A methionine sits on a strand of this bacterial VOC domain-containing protein, with a histidine on another strand and phenylalanine-bearing loops nearby. That patch is the site for a 65-residue minibinder. Every structure and binding effect here is inferred by computation, not observed in an experiment.

The target: MRPPVAPYLTVSPAMAAIAYYVSVFGARQKAIMPAFDGVRIMHCELEINGGSVMLADAFSEFGHTRVPLPGELATASVSLEYAEAKMVDDIFAKATGLGAKGETNPVNSFWGTRVATFRDPFGHRWILNAPIA

The starting binder: RTRNERKLAQLAQAVVGLFGEEPLPTAAEIKELQRILKDGYLAVKRGESPDDAIEDFRRLVRRRQ

Folding the sequences together gives this model.
Amino acid sequence: MRPPVAPYLTVSPAMAAIAYYVSVFGARQKAIMPAFDGVRIMHCELEINGGSVMLADAFSEFGHTRVPLPGELATASVSLEYAEAKMVDDIFAKATGLGAKGETNPVNSFWGTRVATFRDPFGHRWILNAPIA
Amino acid sequence: RTRNERKLAQLAQAVVGLFGEEPLPTAAEIKELQRILKDGYLAVKRGESPDDAIEDFRRLVRRRQ
């Protein structure tokens, strides 16, 4: 059963994004609908950190979505909560090692969390959080 | 956006909607859904209604019940 709320990201190419999210987050693919063009993905559901993130390629044929533009400020972010501060550092290192642009390197915030932020290679912004052990 | 383009977009949304419930579409159903969407797209590209593709989709849904 889908969660009541989940982010739905537009990415290009979606197969590359799936591979990236598997590598960085240990994402597990739950469902996939390939497009009839044999190249694009119309729908994919990933399990990330016990939650759902959905994604698809852009389809100008339907006119609903586009990928983030290079250099534009993010209008939304996906926030992830991890149990241990080490996970924040490990995920951030994997993300930037595979082409993400780091924004906030892992740091202990004054409010008691380990925090990092980055823009993935598909233009989406991620926030990593964990309690300081 | 024309009436036929709106119908095609609605069909695409309905196809994605099948992945929100169990059982998930099988590999054979995925191939049929791809054909249905292709047929609808080509009809709209020709200036025609995608209604035949929409009916094929409804038939697929009924078979799943």

The binder meets the target mainly through two helices. Each candidate is built from the best design so far, called the reference, and compared with it.

## Candidate 1: G20K+I30L+L33W

Binder G20 grazes target R2. On the second helix, I30 rests against target M33 and P34, and L33 also meets target M33. Computationally, this candidate compares very unfavorably with the reference and is dropped. It has no reliable placement on the target. Tryptophan may crowd the methionine, but any of the three substitutions could be responsible.

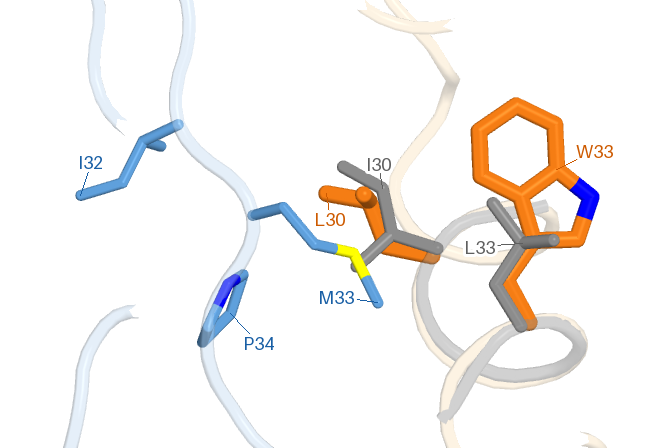
I30L and L33W overlaid on the reference pose near target I32, M33 and P34, with old side chains gray, new ones orange and target residues blue. Each close-up shows one of several predicted models, with close polar atoms joined by dashes; a bond that most other predictions lack is treated as absent in the text.

## Candidate 2: L8F+K38F

Each old residue touches a target phenylalanine: L8 meets F62, and K38 lies along F36. Adding L8F+K38F should weaken binding, so the reference stays. The modelled pose is uncertain. Aromatic rings can pair well, but one or both of these may be too rigid for the space.

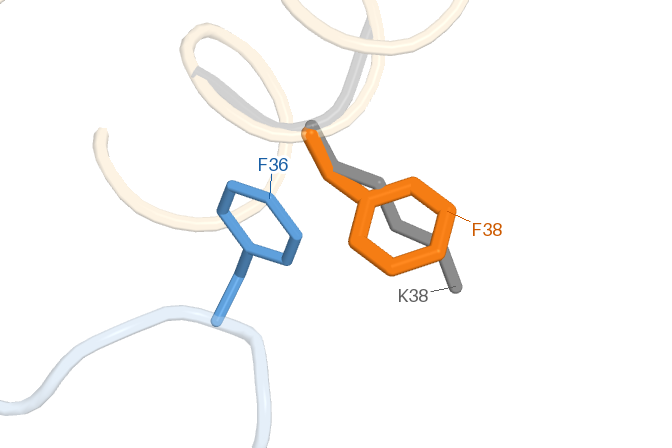
K38F overlaid on the reference pose beside target F36.

## Candidate 3: F19Q+Q34Y

Binder F19 lies across target I32, M33 and H43. Q34 hydrogen-bonds to the backbone of target P34 and A35 and touches F36. The prediction is that binding falls sharply, and the pair is discarded. No dependable pose emerges. Losing a hydrophobic ring could explain this, as could losing the amide that suits those backbone groups.

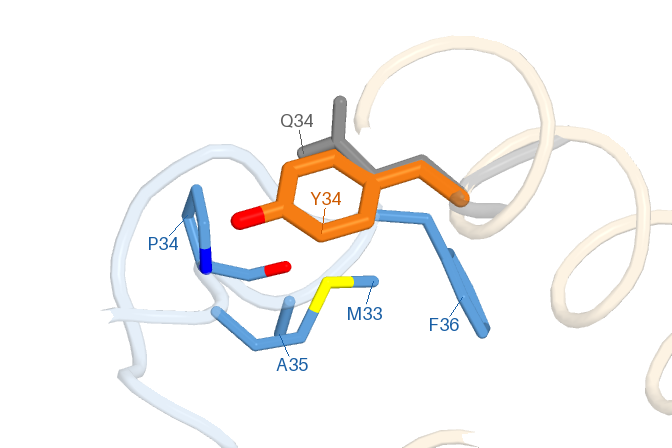
Q34Y overlaid on the reference pose with target M33, P34, A35 and F36.

## Candidate 4: D39E+E48G

Neither D39, on the binder's second helix, nor E48, in a loop, makes lasting contact with the target. Predicted binding is about the same, and the reference is unchanged. The new residues also stay clear of the interface, which probably explains the indifference.

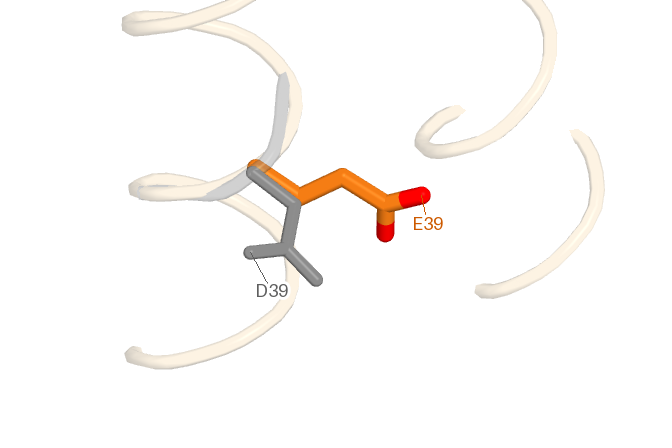
D39E, with no target residue near enough to show.

## Candidate 5: E21Y

E21 sits in the loop after the binder's first helix, without a persistent target partner. Modelled binding is better than that of the reference, so E21Y is carried forward. The tyrosine finds no regular partner either. Elsewhere, binder Q34 gains contact with target A35, while I30 loses target P34. These shifts do not explain the gain, which may be indirect.

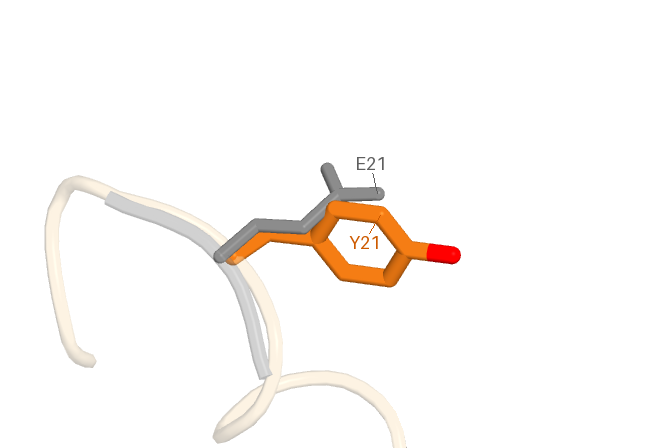
E21Y, with no target residue within drawing range.

## Candidate 6: F19S+L37E

Binder F19 covers target I32, M33 and H43, while L37 nestles against target F36 and M42. Computationally, this binder fares far worse than the reference and is set aside. Its position on the target is unresolved. Both substitutions put polar groups against largely greasy surfaces, a likely cost that cannot be divided between them.

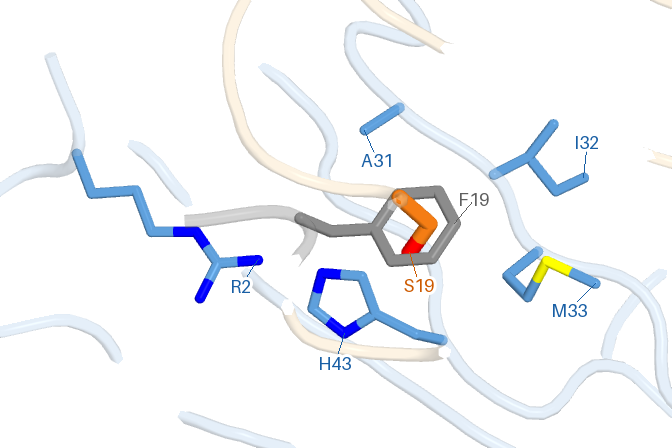
F19S with target R2, A31, I32, M33 and H43.

## Candidate 7: A12G+Y41N

Binder A12 touches target F62, and Y41 spans target F36 and E61. These substitutions should make binding weaker, and they are not kept. G12 only brushes target M42 and F62, and N41 retains F36 but loses E61. Binder Q34 also gives up its hydrogen bond to target P34 and its contact with A35, though V15 registers against target M33. Smaller side chains probably leave gaps, and glycine may loosen the helix.

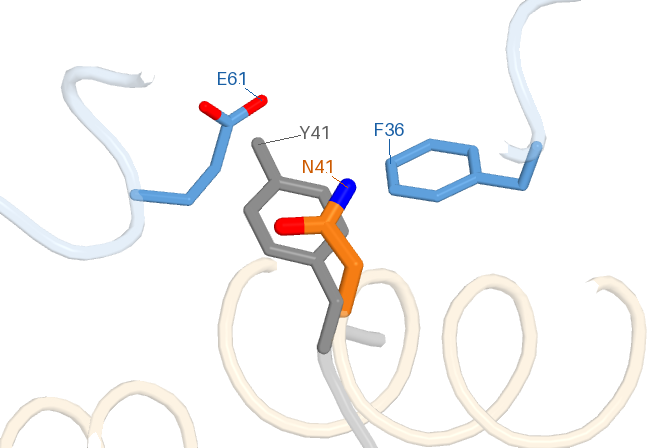
Y41N beside target F36 and E61.

## Candidate 8: V16L+F19L+L37D

Binder V16 meets target H43, F19 covers target I32, M33 and H43, and L37 touches target F36 and M42. The computed call is a steep drop in binding, so the reference holds. There is no trustworthy pose to inspect. Aspartate is an obvious suspect in a hydrophobic spot, but the two leucines also reshape the interface.

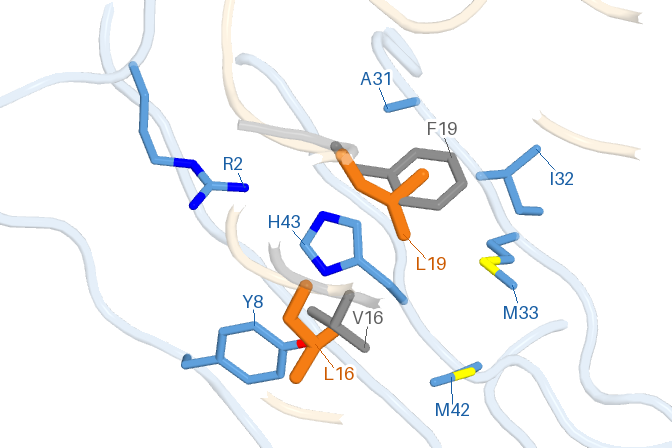
F19L and V16L among target R2, Y8, A31, I32, M33, M42 and H43.

## Candidate 9: F19V

Here the binder's ring over target I32, M33 and H43 is the only thing replaced. Binding is predicted to be weaker, and F19 stays. Of those partners, valine keeps only M33, and binder L24 loses target A31. New contacts from binder V15, Y21 and I30, to target M33, R2 and P34 respectively, do not compensate. Valine seems too short to bridge the target's methionine and histidine.

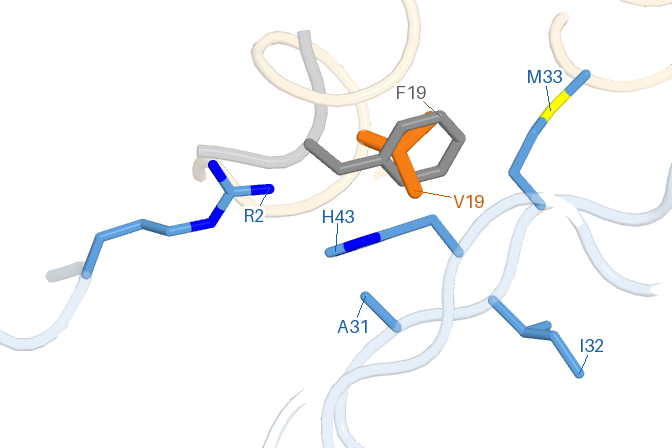
F19V with target R2, A31, I32, M33 and H43.

## Candidate 10: V16A

V16, on the binder's first helix, leans against target H43. Expected binding is far worse than that of the reference, and the substitution is rejected. The model cannot place this binder with confidence. Alanine generally favors helices, so the likelier problem is the hydrophobic bulk lost beside the histidine.

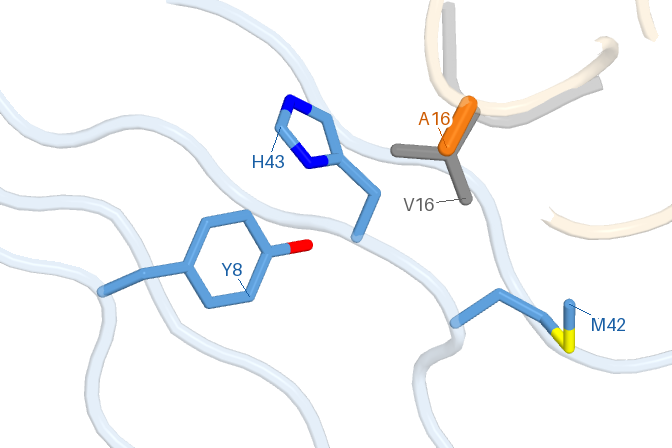
V16A near target Y8, M42 and H43.

## Candidate 11: F19L

Leucine now replaces the binder's F19 alone, at its contact with target I32, M33 and H43. Computationally, the result is much less favorable than the reference, which stands. L19 touches target A31 and M33 but misses I32 and H43. Binder L24 loses target A31, and Q34 loses target A35. Both aliphatic replacements lose the histidine, suggesting that the ring's reach and flat shape matter. The contacts do not explain why leucine fares worse than valine.

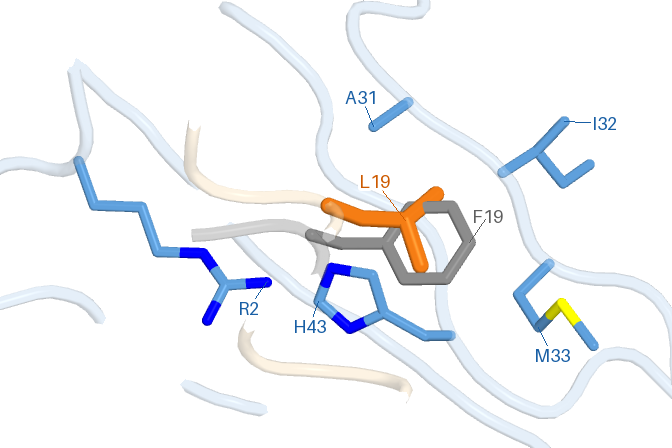
F19L with target R2, A31, I32, M33 and H43.

## Candidate 12: Q10A+V16I+G20Q

Binder Q10 has no consistent target contact, V16 touches target H43, and G20 skims target R2. Adding this trio should tighten binding, and it becomes the new reference. I16 reaches target M42 as well as H43, Q20 lightly touches target R2 and H43, and A10 stays off the interface. Isoleucine's extra carbon plausibly fills space, which fits the alanine result, though its contribution is not isolated.

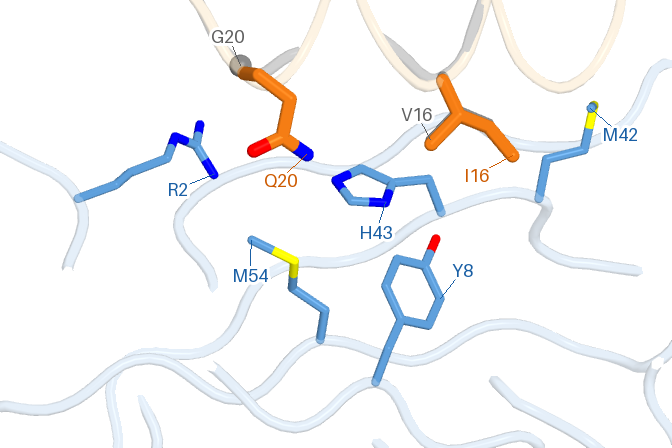
V16I and G20Q near target R2, Y8, M42, H43 and M54.

## Candidate 13: L37M+S49A

Binder L37 sits against target F36 and M42, while S49 lies in a loop off the interface. By prediction, binding goes up, and both substitutions are kept. M37 holds both partners and adds target F62, while A49 remains out of contact. Elsewhere, binder R1, V15 and I30 pick up target F62, M33 and P34 respectively. Methionine's long, flexible chain may suit this hydrophobic cluster, although S49A could also contribute.

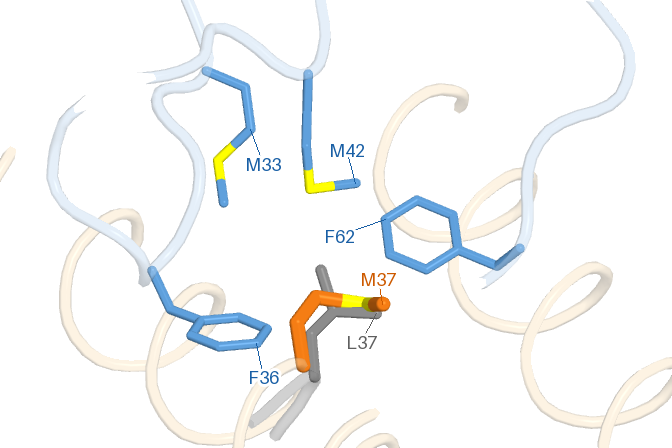
L37M among target M33, F36, M42 and F62.

## Candidate 14: L8M

L8, early in the binder's first helix, rests against target F62. Modelled binding is weaker after the swap, so leucine stays. M8 touches the same ring, leaving no change in contacts to explain the loss. Perhaps leucine's branched shape fits better than either this flexible chain or the phenylalanine tried earlier.

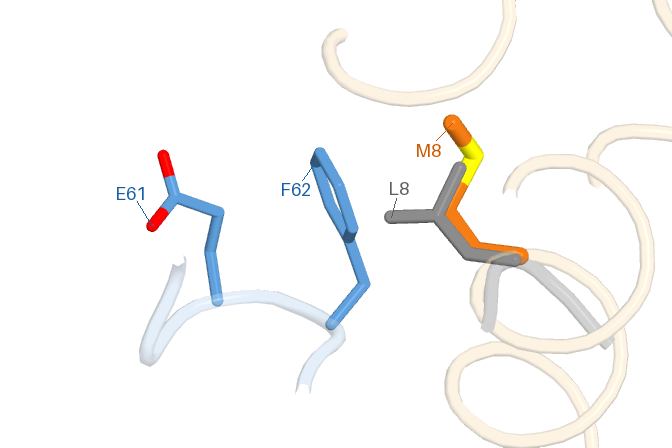
L8M beside target E61 and F62.

## Candidate 15: L33M+M37F

Binder L33 contacts target M33, and binder M37 reaches target F36, M42 and F62. Predicted binding is worse than that of the reference, and neither substitution is retained. The new methionine still meets target M33, but F37 loses target M42. Binder I16 loses that residue too, and binder I30 and Q34 no longer press against target P34. Binder F19 gains target A31 and Q34 gains target M33. A stiff ring may push the helices out of position, though L33M could share the blame.

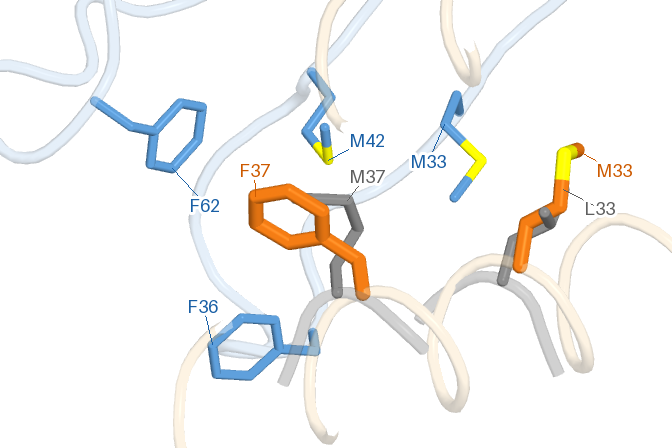
M37F and L33M with target M33, F36, M42 and F62.

## Candidate 16: R1E+L24E

Binder R1 hydrogen-bonds to the backbone of target S60 and G63 and lies against F62. L24, in the loop between the helices, touches target A31. Computationally, this candidate falls far below the reference and is dropped. E1 merely grazes target H64, and E24 only brushes target K30 and A31. Binder Q34 loses its hydrogen bond to target P34, and M37 loses target F36. Glutamate can neither donate hydrogen bonds as arginine does nor offer leucine's greasy surface, so both substitutions probably hurt.

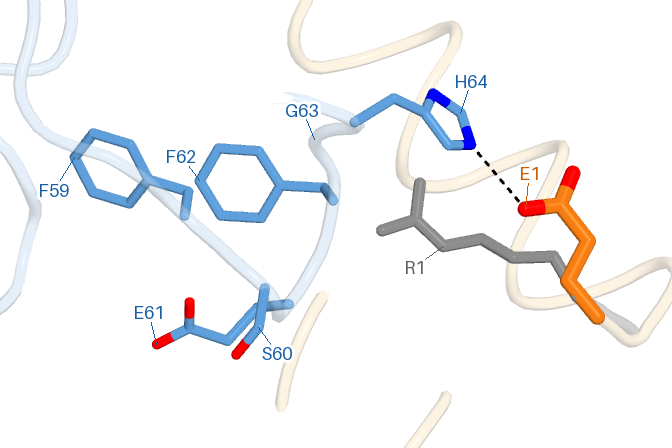
R1E beside target F59, S60, E61, F62, G63 and H64.

## What this target wants

The best design comes from candidate 13 and carries Q10A+V16I+G20Q+E21Y+L37M+S49A. It is predicted to bind far better than the starting binder, with a confidently modelled interface.

Its sequence: RTRNERKLAALAQAVIGLFQYEPLPTAAEIKELQRIMKDGYLAVKRGEAPDDAIEDFRRLVRRRQ

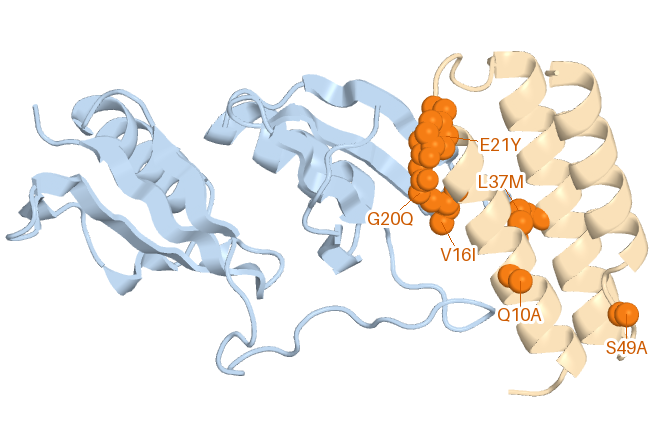
The final complex, with the target pale blue, the binder pale orange and side chains that differ from the start as orange spheres.

The predictions favor a closely fitted hydrophobic face. Single substitutions give the clearest lessons: keep the binder's F19 ring across target M33 and H43, keep more bulk than alanine at binder position 16, and prefer leucine to methionine at position 8 against target F62.

Evidence from combined substitutions is less direct. It favors binder I16 against target M42 and H43, and a flexible M37 among target F36, M42 and F62. It also supports keeping binder I30 and L33 around target M33, L24 at target A31, A12 at target F62, and K38 and Y41 along target F36. At the edges, binder R1 and Q34 supply hydrogen bonds to the target's loop backbone.

The predictions argue against shrinking binder positions 16 and 19, placing acidic side chains at 1, 24 or 37, and assuming that an added aromatic ring will improve a hydrophobic contact.